# Editing a minibinder against a SnoaL-like protein

The starting design is a helical minibinder of 68 residues. It rests mainly by its fourth helix against the target, a SnoaL-like domain-containing protein from a Gammaproteobacteria bacterium.

Target: MSKNIRQLAERFYELVNSGGELSEVLSDDFIFGIMPGFPYGGDQNGLPASLEFFDKLGNHFDFWEANPQKYIEVDGENIIVQALYRTKATKSGQDVEVETIHLWTAKDGKLNTYKHYCDTALLCSALGHSVPH

Starting binder: SEEEIEAKLDRYAQLNPEGIQEALDYYRERVRRSGSPEAERLYSLAVRNYERGNYLFAAIFLRRLAQQ

The predicted pose of the binder on its target:
């Protein structure tokens, strides 16, 4: 039995937070949609680009956690996750916690798109008002 | 060997707690002997992430350490 969208999303956060094969839950044409004001913002097309995005966050943050808080299943192809980002900016030493909403779609038993929204001003402030691109 | 560790770190999506621990053990003395503040910083970040269960970020910092 393939995972439903709730199980796919839950597994994604497990894999991101602890490591593992993201291809288990992501489609080949997955789009990791990072909002423009976020560090390294823009669509990351495919798994290699998505992993590179996480690697780049290591330039500015001591760690990055995306902690799901509530799953709001819309239907079998759409889910909304309320989550918290927790991190520490390397240069300033500032601890940052930002509320975020993640929108997921699924296609053919895999997560197909991700879009997030969060307070980018808080992150920008923690980085000294400069957002890496 | 260093080559085996580096190959595992290049595929950090496949690392597990045991693989991260192997890399940490491998670099512990090399970082200490290096006298490099940047290597020490990267090693410390890798250790802290490992202790929190964040193996993705532990691997990210170990990969950067390996490139030093």
């Amino acid at each position: 039995m393939s995972k439903n969208i709730r199980q796919l999303a839950e597994r994604f956060y497990e894999l991101v937070n602890s490591g593992g094969e993201l291809s288990e839950v992501l489609s080949d044409d997955f789009i990791f949609g990072i909002m423009p004001g976020f560090p390294y913002g823009g669509d990351q097309n495919g798994l290699p680009a998505s992993l590179e995005f996480f690697d780049k966050l290591g330039n500015h943050f001591d760690f990055w956690e995306a902690n799901p808080q509530k799953y709001i299943e819309v239907d079998g192809e759409n889910i909304i996750v309320q989550a918290l980002y927790r991190t520490k900016a390397t240069k300033s030493g500032q601890d940052v916690e930002v509320e975020t909403i993640h929108l997921w779609t699924a296609k053919d038993g895999k997560l197909n798109t991700y879009k997030h929204y969060c307070d980018t001003a808080l992150l920008c402030s923690a980085l000294g008002h400069s957002v890496p691109h | 060997s260093e080559e085996e560790i580096e190959a595992k770190l290049d595929r950090y999506a496949q690392l597990n707690p045991e693989g991260i621990q192997e890399a940490l053990d491998y670099y512990r003395e090399r970082v200490r002997r290096s006298g490099s503040p940047e290597a020490e910083r990267l090693y410390s970040l890798a250790v802290r992430n490992y202790e929190r269960g964040n193996y993705l970020f532990a691997a990210i910092f170990l990969r950067r350490l390996a490139q030093q």

On that helix, binder Leu56, Phe57 and Ile60 cover a patch including target Phe54, Leu57, Phe63 and Trp64, while binder Arg64 pairs with target Asp55. Helix 3 reaches target Asp62, and the loop after helix 1 meets target Glu21.

All structures and outcomes here are computed predictions, not measurements. Each trial edits the parent sequence, the best binder so far.

## 1. L45K and F61S

Binder Leu45 in helix 3 touches target Asp62, and binder Phe61 in helix 4 lies against target Gly58 and Asp62. What happens with lysine and serine in their places?

Result: The variant is predicted to bind much more weakly and has no reliable pose. Lysine could complement the aspartate, but losing both packing side chains may outweigh that.

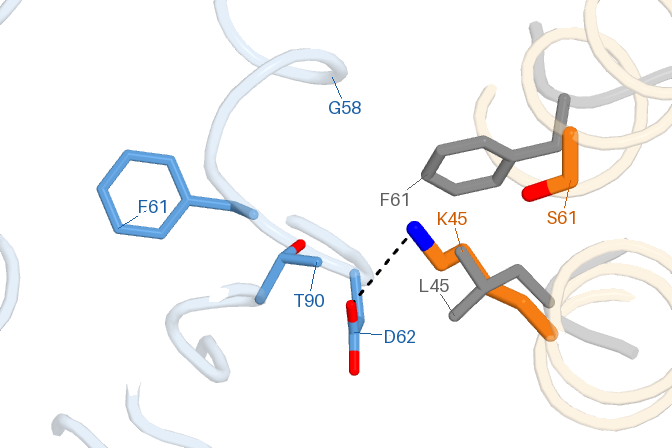
L45K and F61S near target Gly58, Phe61, Asp62 and Thr90, with old side chains gray, new ones orange and target residues blue. Throughout, dashed lines are the polar contacts of just the one model drawn; a bond that most other predictions lack is treated as absent in the text.

## 2. A13L and F61Q

Binder Ala13, in the loop, shares a backbone hydrogen bond with target Glu21. How does leucine fare there, with glutamine replacing the binder ring over target Gly58 and Asp62?

Result: The pair is predicted to impair binding. Leu13 touches target Leu51 instead, and Gln61 bonds to the target Asp62 backbone, but binder Asn54 loses its bond to target Trp64. The new contacts may not repay those lost.

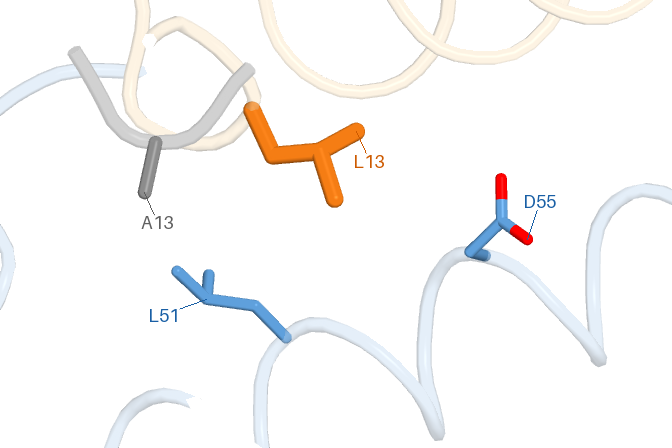
A13L near target Leu51 and Asp55, with the old binder overlaid on the new pose.

## 3. S1G and F61K

Binder Ser1 has no lasting target contact. What if it becomes glycine while binder Phe61, against target Gly58 and Asp62, becomes lysine?

Result: This design is predicted to bind more tightly and becomes the parent sequence. Lys61 still leans on target Asp62 and hydrogen-bonds to the backbone of target Gly58 and Phe61. Its amine plausibly suits the exposed carbonyls where the target helix ends, although neither edit is tested alone.

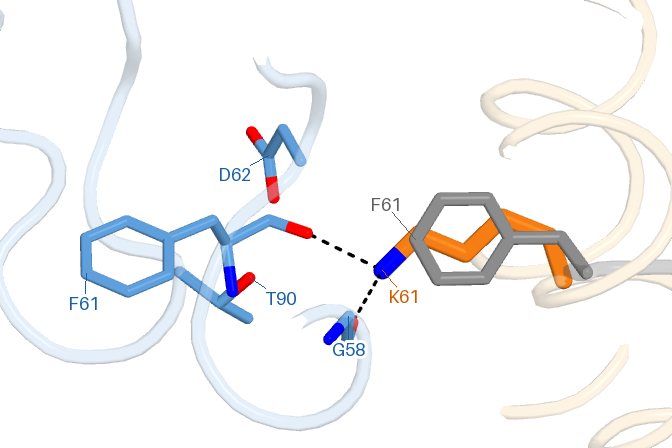
F61K beside target Gly58, Phe61, Asp62 and Thr90.

## 4. K61L and R64E

Binder Lys61 bonds to that helix end, and binder Arg64 to target Asn59. What do leucine and glutamate do here?

Result: Predicted binding is far weaker, with no dependable pose. Leucine's side chain cannot donate hydrogen bonds, and glutamate may be repelled by target Asp55.

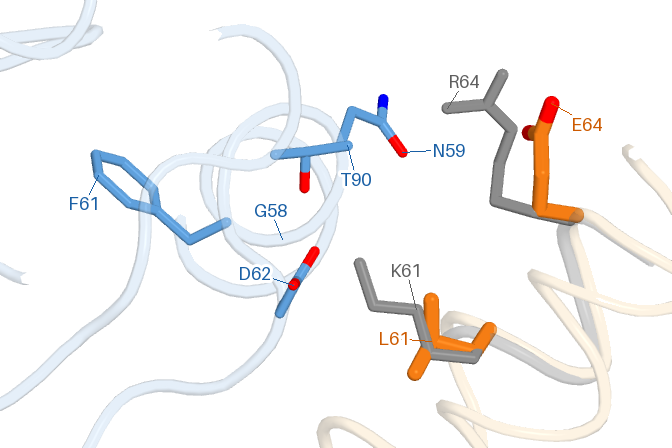
K61L and R64E, overlaid on the earlier pose, near target Gly58, Asn59 and Asp62.

## 5. E18A and F57P

Binder Glu18 in helix 2 makes no regular target contact, whereas binder Phe57 nestles against target Gly58 and Phe61 through Trp64. What follows from alanine and proline?

Result: These edits are predicted to impair binding severely, leaving the pose uncertain. Proline removes the aromatic ring and may also distort helix 4.

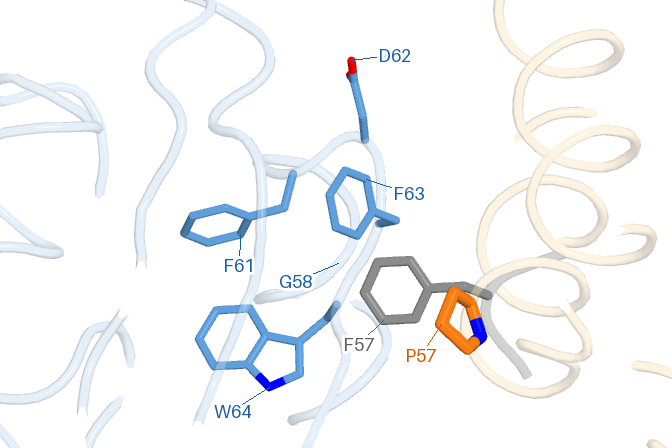
F57P near target Gly58, Phe63 and Trp64.

## 6. E6L, A13D, G19T and L45V

Of these binder residues, only Leu45 holds a steady contact in the parent sequence, with target Asp62. How does shortening it combine with edits in helix 1, the loop and helix 2?

Result: The set is predicted to improve binding, and all four edits are carried forward. Val45 keeps the contact, Asp13 grazes target Glu21, and binder Arg52 settles against target Phe63, while some loop contacts disappear. These shifts do not clearly explain the gain.

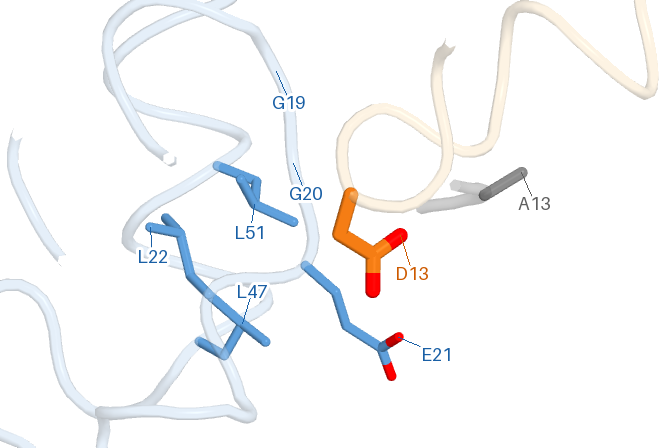
A13D near target Glu21, Leu22 and Leu51, with the old binder overlaid on the new pose.

## 7. D13E, N54Y, Y55I and I60T

Binder Asp13 skims target Glu21, and binder Asn54, just before helix 4, bonds to the target Trp64 backbone. Binder Tyr55 touches target Ser18, and Ile60 covers target Phe54 and Asp55. What if all four change?

Result: Much weaker binding is predicted. Tyr54 bonds to target Glu65, Ile55 to the target Asn17 backbone and Thr60 to target Asp55. However, the Trp64 bond and position 60's packing on target Phe54 vanish, and Glu13 brings like charge close to target Glu21. Any of these could be costly.

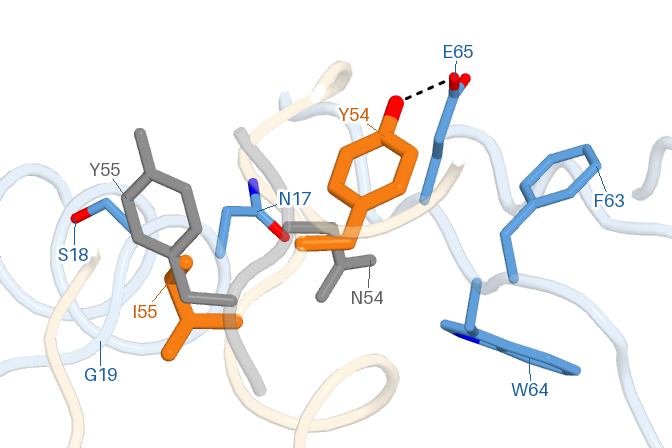
N54Y and Y55I near target Asn17, Ser18, Trp64 and Glu65.

## 8. F57Y and K61N

Binder Phe57 contacts target Leu57, Gly58 and Asp62 through Trp64, while binder Lys61 caps the target helix. What comes of adding a hydroxyl to the first and shortening the second to asparagine?

Result: The design is predicted to bind far more weakly. Tyr57 bonds to the target Phe54 backbone but packs only against target Phe63 and Trp64. Asn61 bonds to the target Asp62 backbone, probably being too short for lysine's partners.

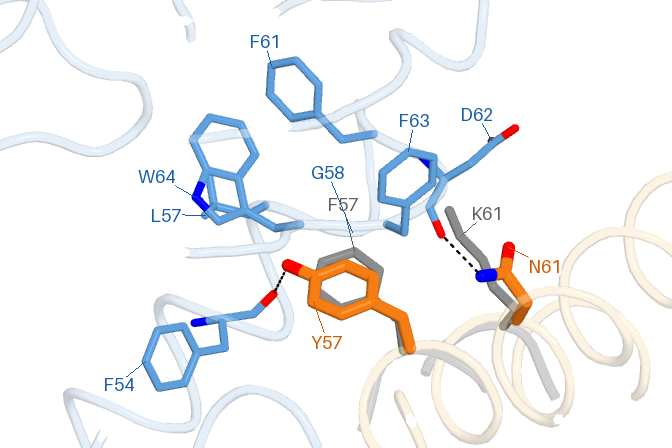
F57Y and K61N near target Phe54, Gly58, Asp62 and Trp64.

## 9. D13P and F57W

Binder Asp13 brushes target Glu21, and binder Phe57 sits between target Leu57 and Trp64. How do a stiffer loop and a larger ring compare?

Result: Together they are predicted to impair binding. Pro13 rests on target Glu21, and Trp57 keeps the old ring's partners while adding target Phe61. The contacts alone do not explain the decline.

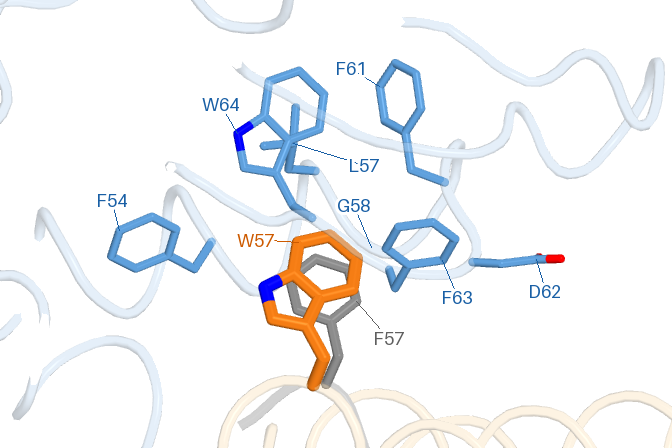
F57W among target Leu57, Phe61, Phe63 and Trp64.

## 10. D13P and F57Q

With the same loop edit beside target Glu21, what if glutamine replaces the binder ring that touches target Leu57, Phe63 and Trp64?

Result: This variant is predicted to bind much more weakly. Gln57 makes only glancing contact with the patch. Since trial 9 shares D13P, glutamine appears less suitable than tryptophan, probably because it offers less nonpolar surface.

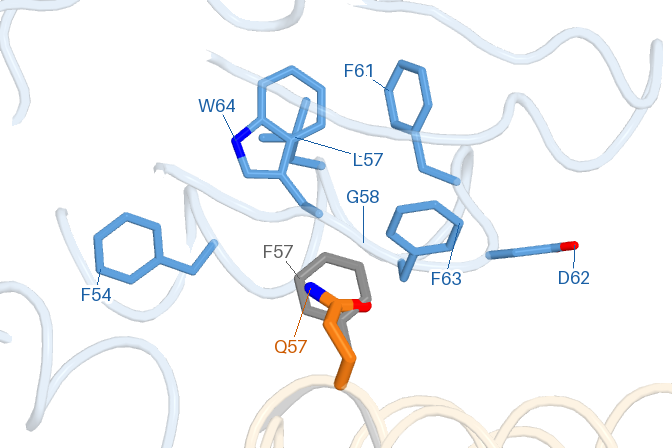
F57Q among target Leu57, Phe61, Phe63 and Trp64.

## 11. V45I, L56Q, F57L and R64L

Binder Val45 touches target Asp62, Leu56 meets target Phe54, and Phe57 covers the patch around target Phe63. Binder Arg64 engages target Asp55 and Asn59. What does replacing them together do?

Result: A large loss of binding is predicted, and no clear pose emerges. Reduced hydrophobic packing and removal of the Asp55 salt bridge are both plausible causes.

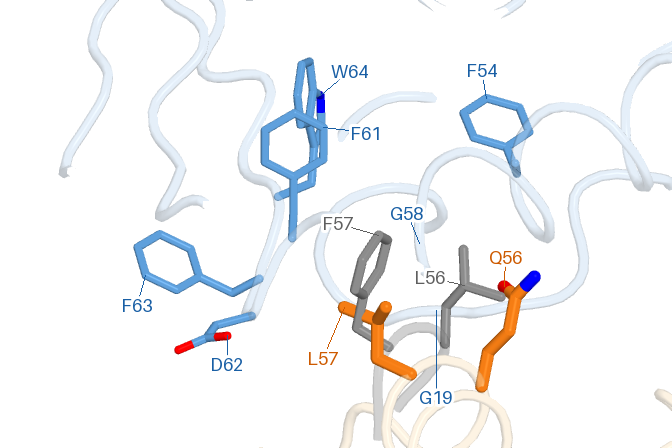
F57L and L56Q near target Phe54, Phe63 and Trp64.

## 12. N54K and L56D

Binder Asn54 bonds to the target Trp64 backbone, and binder Leu56 lies on target Phe54. How do charged side chains fare here?

Result: They are predicted to impair binding greatly, with no trustworthy placement. Burying aspartate against a phenyl ring is likely costly, and lysine may not reproduce asparagine's bond.

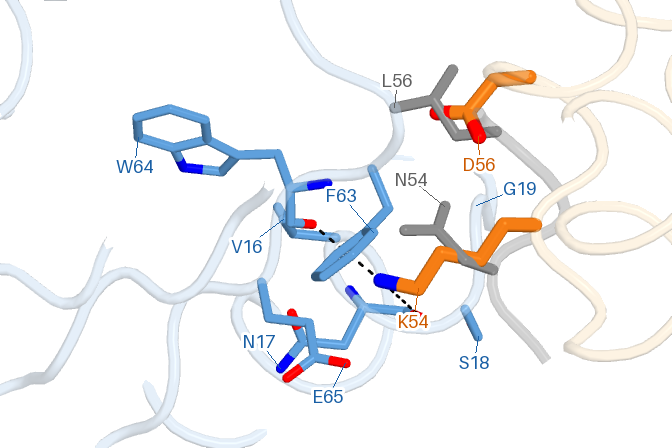
N54K and L56D near target Val16, Asn17, Trp64 and Glu65.

## 13. R52L, N54D, L56M and R64Q

Binder Arg52 and Leu56 rest on target Phe63 and Phe54 respectively. Binder Asn54 bonds to target Trp64, and Arg64 to target Asp55 and Asn59. What is the effect of exchanging all four?

Result: The binder is predicted to bind far more weakly and cannot be placed with confidence. Removing two arginines and adding aspartate may make it too negative for this acidic surface.

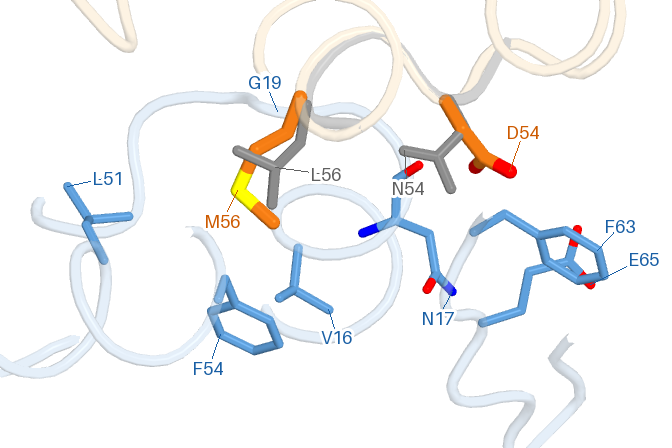
L56M and N54D, overlaid on the earlier pose, near target Phe54, Phe63 and Glu65.

## 14. R41S and V45H

In helix 3, binder Arg41 forms a salt bridge with target Asp62, which binder Val45 also touches. What changes with serine and histidine?

Result: Modelled binding is much weaker. His45 touches and hydrogen-bonds to target Asp62, but Ser41 makes no lasting contact. The new bond seemingly cannot replace the charge pair, though histidine's bulk could also matter.

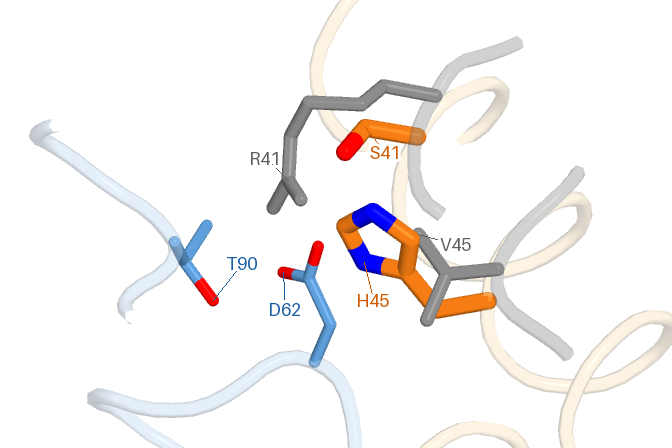
V45H and R41S near target Asp62 and Thr90.

## 15. N16D and Q67E

Neither binder Asn16 in the loop nor Gln67 in helix 4 consistently touches the target. What happens when both amides become acids?

Result: The variant is predicted to bind more tightly and becomes the parent sequence. Both residues stay off the interface, while binder Gln14 gains a backbone hydrogen bond with target Gly19. An indirect effect on loop shape is possible.

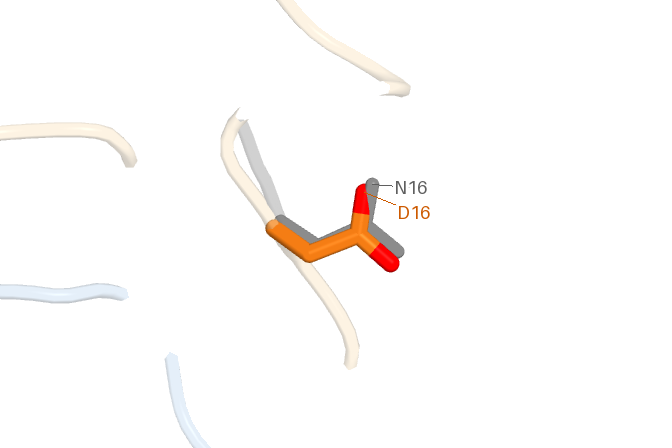
N16D, with no target residue close enough to be drawn.

## 16. Y12H, N49S, F57L and R63K

Binder Tyr12 touches target Leu51 and bonds to target Asp55, which also pairs with binder Arg63. Binder Asn49 bonds to the target Asp62 backbone, and Phe57 lies against target Phe63 and its neighbors. How do smaller side chains perform?

Result: They are predicted to impair binding sharply, and the pose is unresolved. The replacements may fall short of their partners, but no single edit can be blamed.

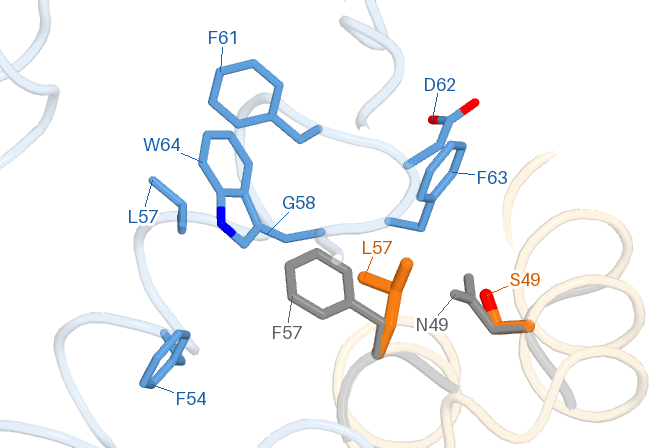
F57L and N49S, overlaid on the earlier pose, near target Asp62, Phe63 and Trp64.

## 17. Y12A and K61R

Binder Tyr12 lies across target Leu51 and Asp55, and binder Lys61 bonds to the backbone of target Gly58 and Phe61. What do alanine and arginine bring?

Result: Far weaker binding is predicted, without a settled pose. The positive charge remains, so the loss may reflect the missing tyrosine ring, arginine's broader tip, or both.

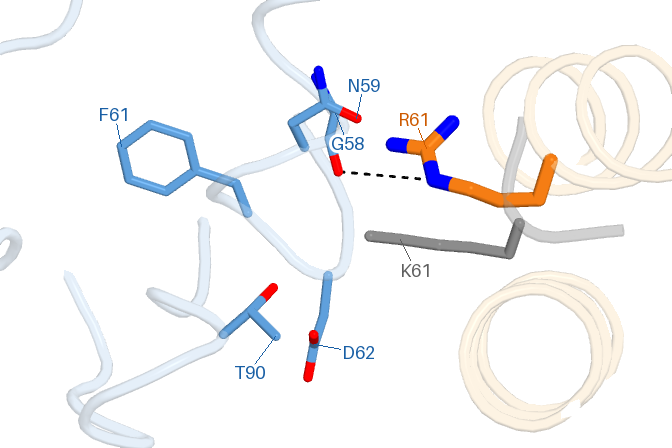
K61R near target Gly58, Asn59, Phe61 and Asp62.

## What this target wants

The best design comes from trial 15 and is predicted to bind much more tightly than the start, with a confidently modelled interface. It carries S1G, E6L, A13D, N16D, G19T, L45V, F61K and Q67E.

Final binder: GEEEILAKLDRYDQLDPETIQEALDYYRERVRRSGSPEAERLYSVAVRNYERGNYLFAAIKLRRLAEQ

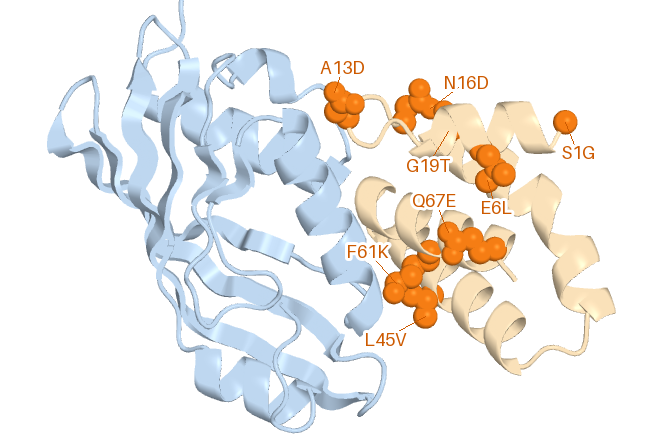
The final complex, with the target pale blue, the binder pale orange and side chains that differ from the start as orange spheres.

The predictions favor a hydrophobic center on binder helix 4, with Leu56 against target Phe54, Ile60 alongside and phenylalanine at position 57. Every variant replacing that ring fares worse, though always in company with other edits.

Around this center, they favor hydrogen bonds to exposed target backbone from binder Asn49, Asn54 and Lys61. They also favor positive charges facing the target's acids: binder Arg41, with compact Val45, at target Asp62, and binder Arg63 and Arg64 at target Asp55. The binder loop adds the Tyr12 ring and backbone bonds to target Gly19 and Glu21.

Because edits come in groups, each preference is an inference. On that basis, avoid polar residues or proline in the hydrophobic center, shortened hydrogen-bond donors, and acids in place of the contacting arginines. Added acids appear tolerable away from the interface.